Designing a nanobody against a Bacillaceae peptidase dimerization domain-containing protein

The target is a peptidase dimerization domain-containing protein from Bacillaceae, possibly just one domain of it: MQATFKFKGRSSHAAASPHLGRSALDAVELMNIVVNYMREHMIDEARVHYAITNSGGFSPNVVQAEAEVMYLIRAPKPSQVKELVERVVKIAKGAALMTET

The starting nanobody, numbered sequentially along its chain, is: QVKLEESGGGSVQTGGSLRLTCAASGRSFSLYTVGWFRQAPGKEREFVSGIDMLGDTAGYADSVKGRFTISRDNAKNTVDLQMNSLKPEDTAIYYCAADSRVTVSPSPSYWDYWGQGTQVTVSS

The two are predicted to dock like this:
Amino acid sequence: MQATFKFKGRSSHAAASPHLGRSALDAVELMNIVVNYMREHMIDEARVHYAITNSGGFSPNVVQAEAEVMYLIRAPKPSQVKELVERVVKIAKGAALMTET
Amino acid sequence: QVKLEESGGGSVQTGGSLRLTCAASGRSFSLYTVGWFRQAPGKEREFVSGIDMLGDTAGYADSVKGRFTISRDNAKNTVDLQMNSLKPEDTAIYYCAADSRVTVSPSPSYWDYWGQGTQVTVSS
Repeated sequence: MQATFKFKGRSSHAAASPHLGRSALDAVELMNIVVNYMREHMIDEARVHYAITNSGGFSPNVVQAEAEVMYLIRAPKPSQVKELVERVVKIAKGAALMTET
Repeated sequence: QVKLEESGGGSVQTGGSLRLTCAASGRSFSLYTVGWFRQAPGKEREFVSGIDMLGDTAGYADSVKGRFTISRDNAKNTVDLQMNSLKPEDTAIYYCAADSRVTVSPSPSYWDYWGQGTQVTVSS
């Protein structure tokens, strides 16, 4: 199963107005880290992989207003895929909450 | 790609009720945030209600709180909008929208997939 997760933040100049920014890329990075920890807590036959499809821009001094990650979630049975997807969605919601995105 | 089709629109008198249904074809709604928007003549498209992935959290515009209820049925691959206590001000074309954004957004520009719309008319 393929799933896309988009985050929307608030752009600002990172040095001049850091307190006004909310990085969508931070949300993607937190989501990916927690999913990597989830990998030690899945069945041996499960596969979870991702690609960052939008890192939010090319300027390191601009807070990323948008970011996107695409996940591939695989398991032998449809019910196992559904369970993994639900765990991944909860992780994504948590990342959005933590970063206010 | 997901394709969206609205149904359940029509004409009712003030105080009446309608139930709109958004059906997805070819794709599961469970991985989409789903929203309802409306557009009255001469106005911009405005947020009505939205429901997140898995259906844990629902949001409503202030003008419809307490009157409208959004619900998700993943087995039927549908999202419904129950509209009660309808007012003439609710007259508009109602659009279903879907997106892979993790949280519900009231901004129409954040939504990638849209239905064709269904007319709702509330007469005095």

Every structure and outcome here is a computational prediction, and none comes from an experiment.

Our first trial puts phenylalanine in place of the binder's Leu54, and the predicted effect is strongly negative. Leu54, in the CDR2 loop, rests against Glu86 and Val89 on a target helix. With phenylalanine, the binder cannot be placed on the target with any confidence. Both side chains are hydrophobic, so the likely trouble is fitting a larger, rigid ring here. We keep leucine.

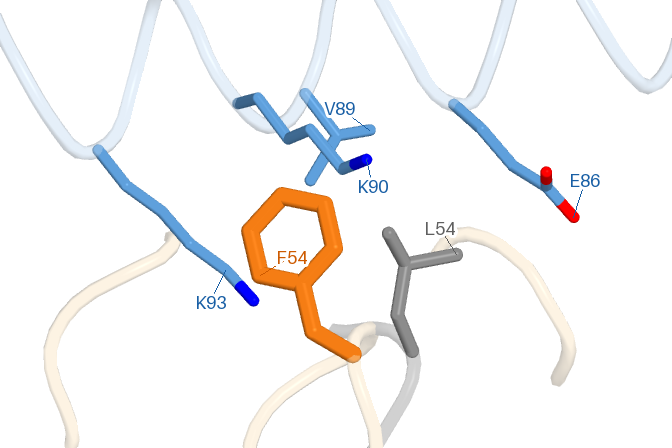
Phenylalanine (orange) in place of Leu54 (gray), laid onto the earlier pose, with the target's Glu86, Val89, Lys90 and Lys93 in blue. The close-ups each come from a single predicted structure, whose polar contacts are dashed; the discussion ignores those that don't recur across predictions.

Now we move to CDR3 and try alanine in place of Tyr110. The predicted effect is neutral. The tyrosine lies against Lys8 on a target strand, while alanine makes no lasting contact. If the ring can go at no apparent cost, it is probably contributing little. The starting design remains the best design so far.

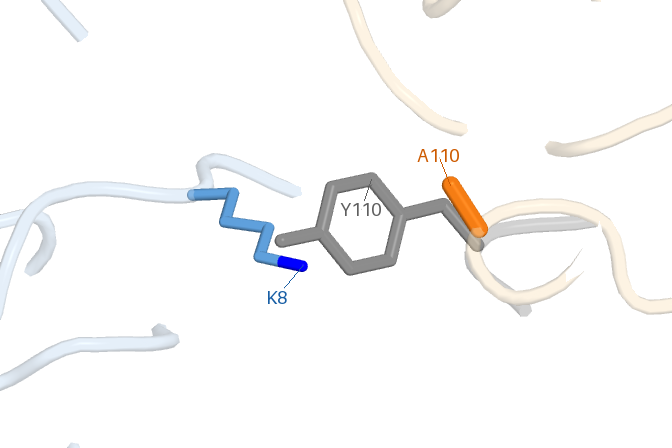
Alanine in place of Tyr110, with the target's Lys8.

What about aspartate in place of Tyr110? This variant is expected to be a stronger binder. Aspartate touches the target's Lys8, as tyrosine does, and adds a salt bridge to it. Since simply removing the ring makes no difference, the gain plausibly comes from offering the lysine an opposite charge. We carry Asp110 forward in the best design so far.

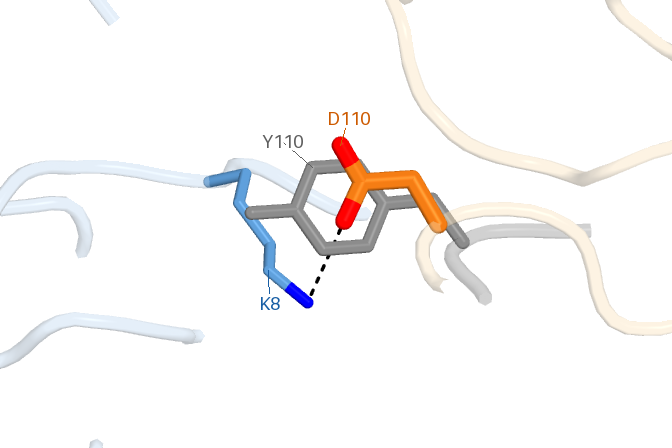
Aspartate in place of Tyr110, with the target's Lys8.

Back in CDR2, we put tryptophan in place of Met53, and the predicted effect is negative. Methionine sits against the target's Phe5 and Val89, where strand meets helix, and its backbone hydrogen-bonds to Lys93. Tryptophan keeps Phe5 and Val89 and reaches Ala3, while the binder's Leu54 picks up the target's Lys90. But the hydrogen bond disappears, and the binder's Asp52 no longer nestles against Lys93. The bulky ring seems to shift the loop, at a cost the new contacts do not repay. Methionine stays.

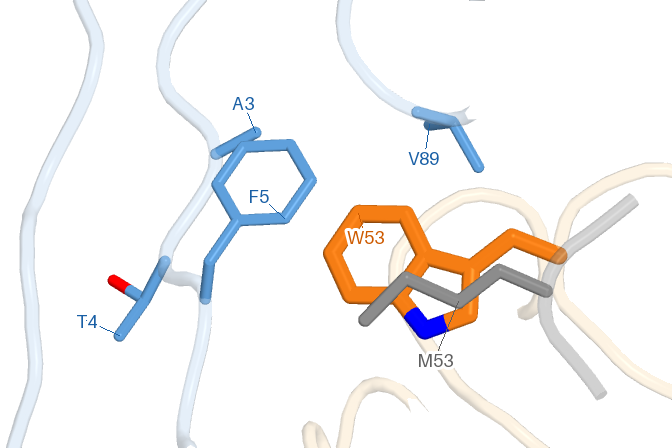
Tryptophan in place of Met53, with the target's Ala3, Thr4, Phe5 and Val89.

With asparagine in place of Ser100, in CDR3, we expect neither a stronger nor a weaker binder. Serine touches the target's Thr4, and its backbone hydrogen-bonds to the backbone of Lys6. Asparagine preserves both and also leans on Lys6, although the binder's Leu31 loses touch with the target's Met1. A bond between backbones needs no particular side chain, which may explain the tolerance. We stay with serine.

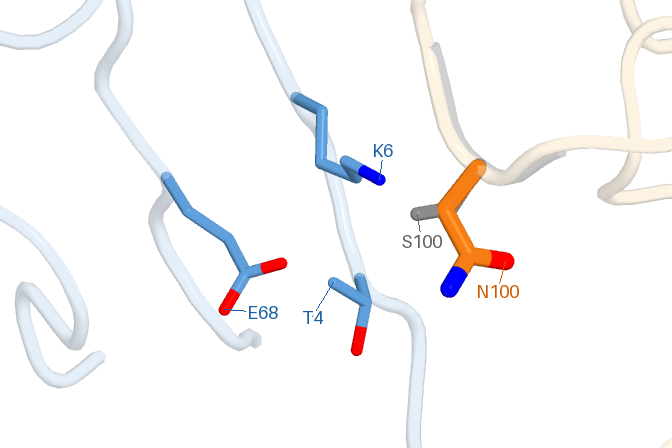
Asparagine in place of Ser100, with the target's Thr4, Lys6 and Glu68.

Next comes glutamate in place of Ser100, and the predicted effect is neutral. The Thr4 contact and the backbone bond survive, and the longer side chain meets the target's Lys6. No salt bridge forms, though, so putting an acid near a lysine does not guarantee a useful pairing. The edit is set aside.

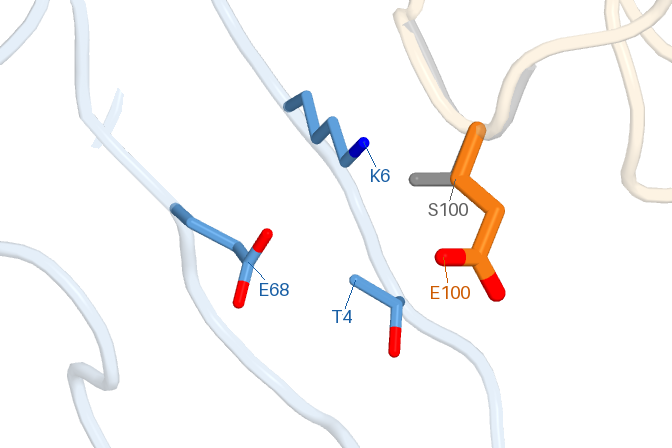
Glutamate in place of Ser100, with the target's Thr4, Lys6 and Glu68.

Further along CDR3, asparagine in place of Asp112 leaves predicted binding about where it was. The aspartate forms a salt bridge with the target's Lys6, which the uncharged asparagine only grazes. This bridge appears dispensable, perhaps because the binder's Asp99 also pairs with that lysine. The best design so far retains Asp112.

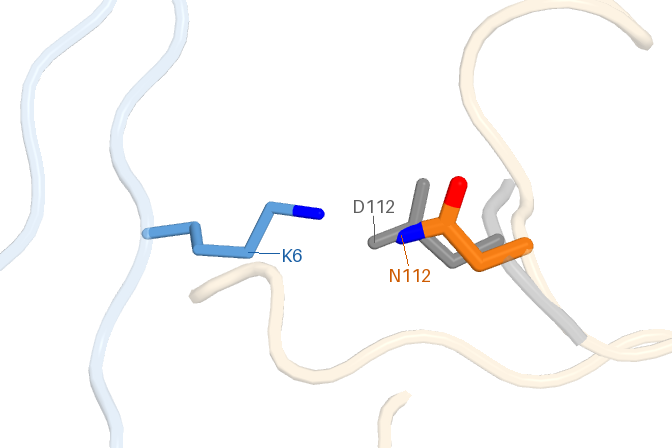
Asparagine in place of Asp112, with the target's Lys6.

We make the same exchange in CDR2, with asparagine in place of Asp52, and the variant is expected to be a much weaker binder. Asp52 lies against Lys93 on the target helix and forms a salt bridge with it. Asparagine has nearly the same shape without the charge, yet no reliable model of the complex emerges. That suggests this charge matters a great deal, even though the binder's Asp56 also pairs with Lys93. We keep the aspartate.

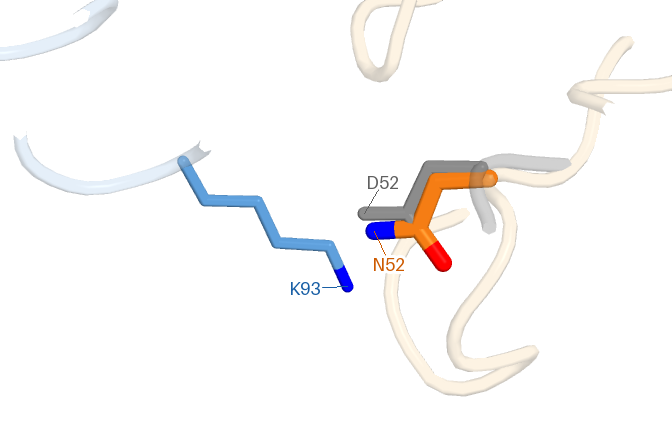
Asparagine in place of Asp52, laid onto the earlier pose, with the target's Lys93.

Consider now glutamate in place of Arg101, in the binder's CDR3. The predicted effect is negligible. Arginine lies against the target's Lys6 and Lys8, so you might expect reversing its charge to help. Glutamate, however, touches the same lysines without a salt bridge to either. The sign of the charge does not seem decisive here, and we do not take up the edit.

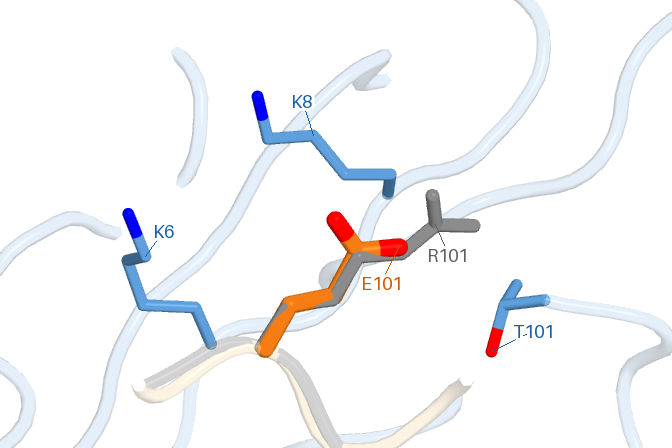
Glutamate in place of the binder's Arg101, with the target's Lys6, Lys8 and Thr101.

Threonine in place of Asp52 has a negative predicted effect. Where aspartate makes a salt bridge with the target's Lys93, the short, neutral threonine hardly reaches it. This again points to a need for the charge, although the contacts do not tell us why threonine fares less badly than asparagine. Asp52 remains.

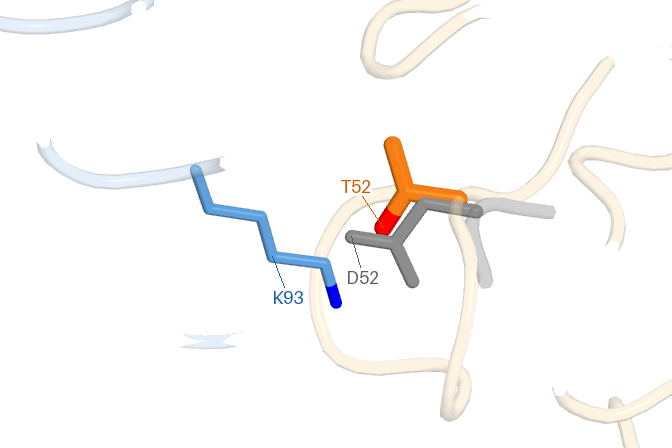
Threonine in place of Asp52, with the target's Lys93.

Then we try glutamate in place of Asp52, and the predicted effect is neutral. Glutamate preserves both the close contact and the salt bridge with the target's Lys93, while the binder's Leu31 slips off the target's Met1. Read together, the edits at this position suggest that negative charge matters more than exact length. With nothing gained, we keep aspartate.

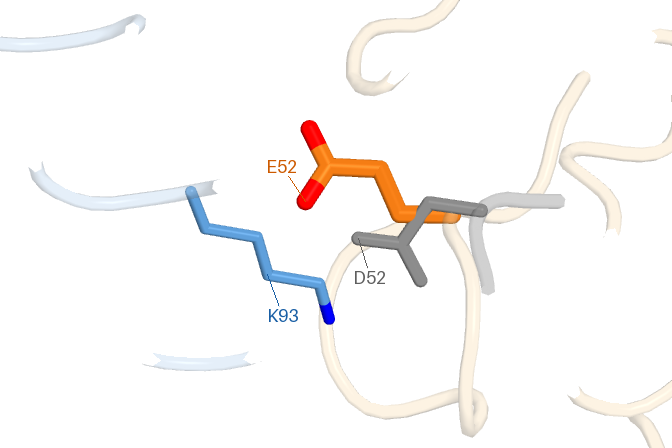
Glutamate in place of Asp52, with the target's Lys93.

With tryptophan in place of Asp99, in CDR3, the design is expected to be a weaker binder. The salt bridge to the target's Lys6 goes, and tryptophan finds no stable partner. The losses spread, too. The binder's Val102 gives up its backbone bond to Lys6, and over in CDR2, Met53 loses its hydrogen bond to the target's Lys93 and Asp52 its snug fit against it. The whole binder may be sitting differently, though we cannot separate lost charge from added bulk. We leave Asp99 alone.

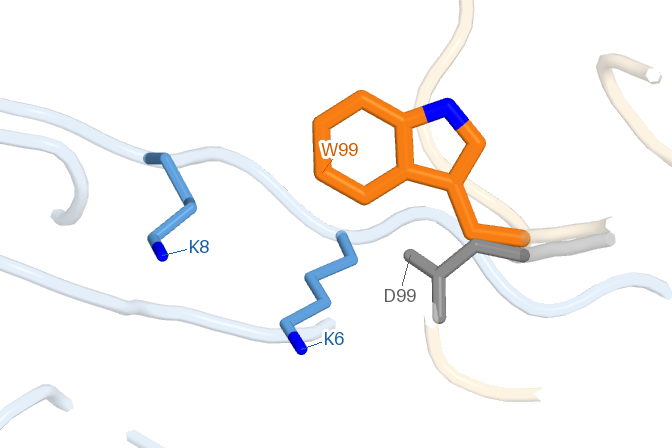
Tryptophan in place of Asp99, with the target's Lys6 and Lys8.

We return to CDR2 for tyrosine in place of Leu54, where the predicted effect is large and negative. Leucine's fit against the target's Glu86 and Val89 gives way to a complex too uncertain to read contacts from. Tyrosine's hydroxyl offers no rescue relative to phenylalanine, which supports the idea that an aromatic ring suits this spot poorly. Leucine stays.

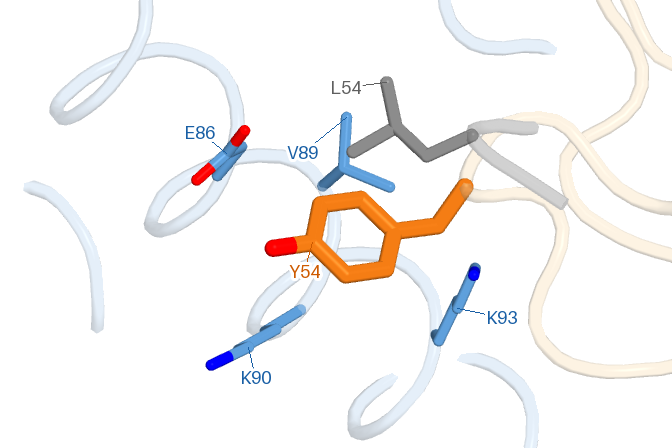
Tyrosine in place of Leu54, laid onto the earlier pose, with the target's Glu86, Val89, Lys90 and Lys93.

For arginine in place of Ser100, the predicted effect is essentially nil. Arginine retains serine's contact with the target's Thr4 and its backbone bond to Lys6, and adds a side-chain contact with Lys6, while the binder's Leu31 loses the target's Met1. Neutral, acidic and basic residues all fare alike here, so this position probably contributes mainly through its backbone. We keep serine.

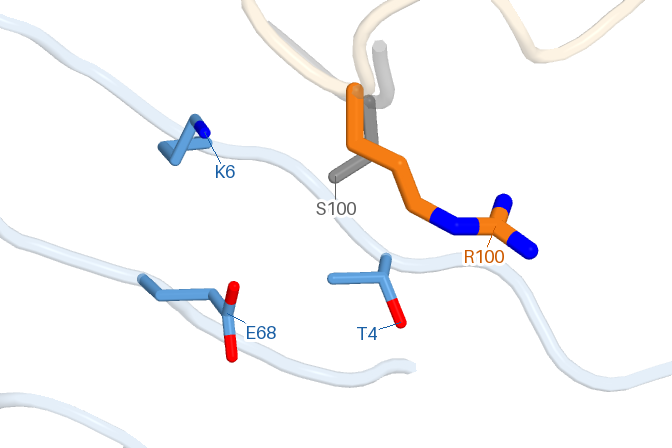
Arginine in place of Ser100, with the target's Thr4, Lys6 and Glu68.

Nearby in CDR3, alanine in place of Val102 is expected to give a weaker binder. Valine fits between the target's strand and helix, touching Phe5, Phe7, Ala92 and Lys93, with its backbone bonded to that of Lys6. Alanine keeps only the Lys93 contact, and the binder's Met53 also loses its hydrogen bond to that lysine. Valine appears to be a hydrophobic anchor that helps hold the neighboring backbone in position, and we retain it.

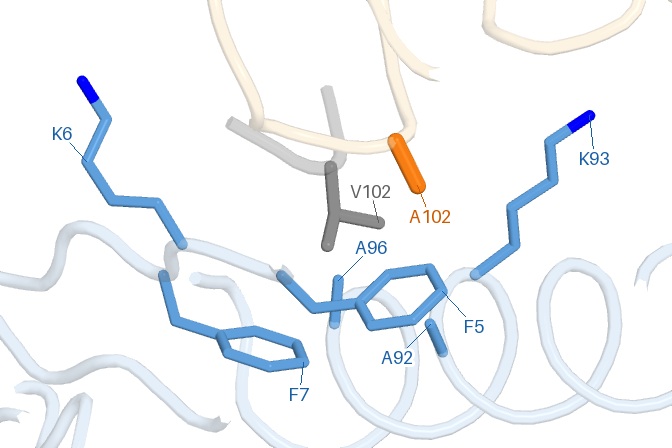
Alanine in place of Val102, with the target's Phe5, Lys6, Phe7, Ala92, Lys93 and Ala96.

Over in CDR1, we put tryptophan in place of Arg27, and the predicted effect is neutral. Arginine only brushes the target's Gln2, and tryptophan makes no persistent contact. At the fringe of the interface, a large ring apparently has nothing to settle against. The best design so far is unchanged.

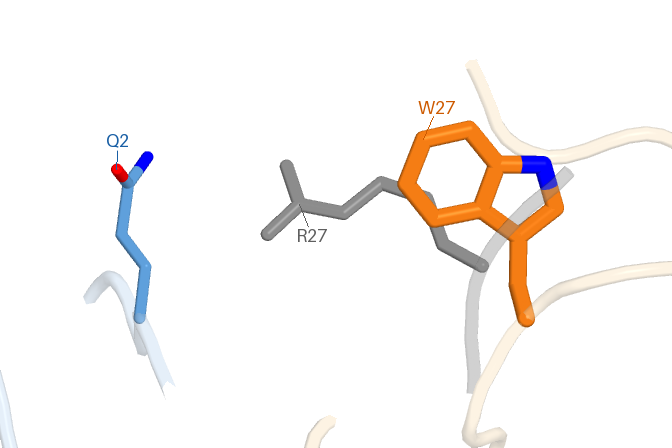
Tryptophan in place of Arg27, with the target's Gln2.

Now take isoleucine in place of the binder's Arg101. The predicted effect is strongly positive. Isoleucine touches the target's Lys6 and Lys8, just as arginine does, and a new hydrogen bond appears from the binder's Thr103 to the backbone of the target's Thr101. Removing positive charge is unlikely to be the whole story, since glutamate does that without benefit. Isoleucine may sit better against the lysines' hydrocarbon stems, and its branched shape favors an extended backbone, which could steady the loop along the target strand. Ile101 joins Asp110 in the best design so far.

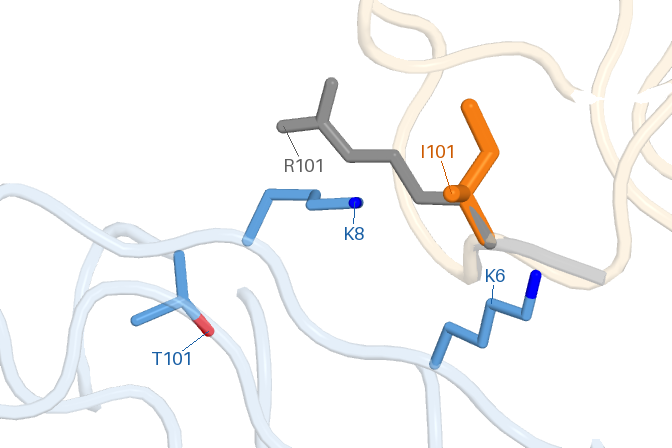
Isoleucine in place of the binder's Arg101, with the target's Lys6, Lys8 and Thr101.

Glycine in place of Ala58, in CDR2, is expected to make a stronger binder. Neither residue has a consistent contact with the target, and the only change at the interface is that the binder's Asp52 lies less closely against the target's Lys93. The contacts do not explain the gain, though glycine's flexibility might let the loop settle differently. We carry Gly58 forward.

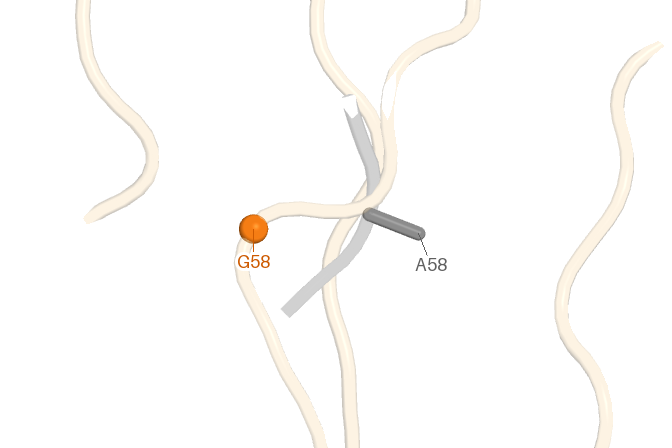
Glycine in place of Ala58, with no target residue close enough to be drawn.

That gives us the best design overall, carrying Gly58, Ile101 and Asp110. It is expected to be a much stronger binder than the starting nanobody, and its interface is modelled with confidence. Its sequence is: QVKLEESGGGSVQTGGSLRLTCAASGRSFSLYTVGWFRQAPGKEREFVSGIDMLGDTGGYADSVKGRFTISRDNAKNTVDLQMNSLKPEDTAIYYCAADSIVTVSPSPSDWDYWGQGTQVTVSS

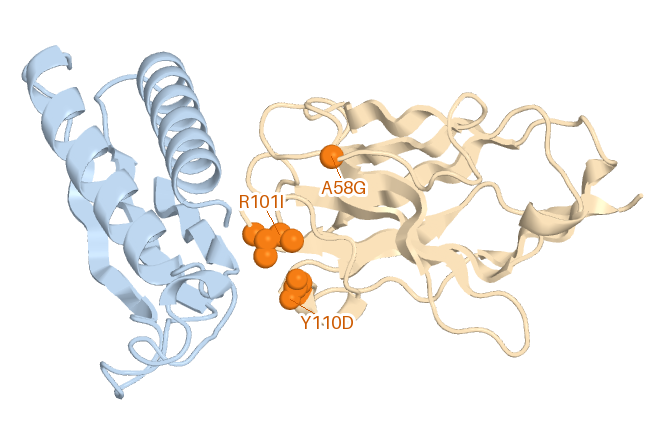
The whole final complex, with the target in pale blue, the binder in pale orange and the side chains that differ from the start as orange spheres.

So what does this target want from a binder? The predictions favor well-fitted hydrophobic side chains where its strand meets its helix: valine at binder position 102 against the target's Phe5, Phe7 and Ala92, methionine at 53 against Phe5 and Val89, and leucine at 54, which ends up against Val89, Lys90 and Lys93. Along the strand, they favor backbone hydrogen bonds from binder positions 100 and 102 to the target's Lys6, with isoleucine at 101 lying against Lys6 and Lys8.

They also favor acids facing the target's lysines. The clearest case is aspartate or glutamate at binder position 52, paired with Lys93. Aspartate at 99 is worth keeping for Lys6, and aspartate at 110 is preferred beside Lys8, although the final model shows that contact without the salt bridge. Glycine at 58 is favored for reasons that remain unclear, while positions 27, 100 and 112 tolerate the side chains tried. What the predictions advise against is an aromatic ring at 54, tryptophan at 53 or 99, shrinking the valine at 102, and giving up the negative charge at 52.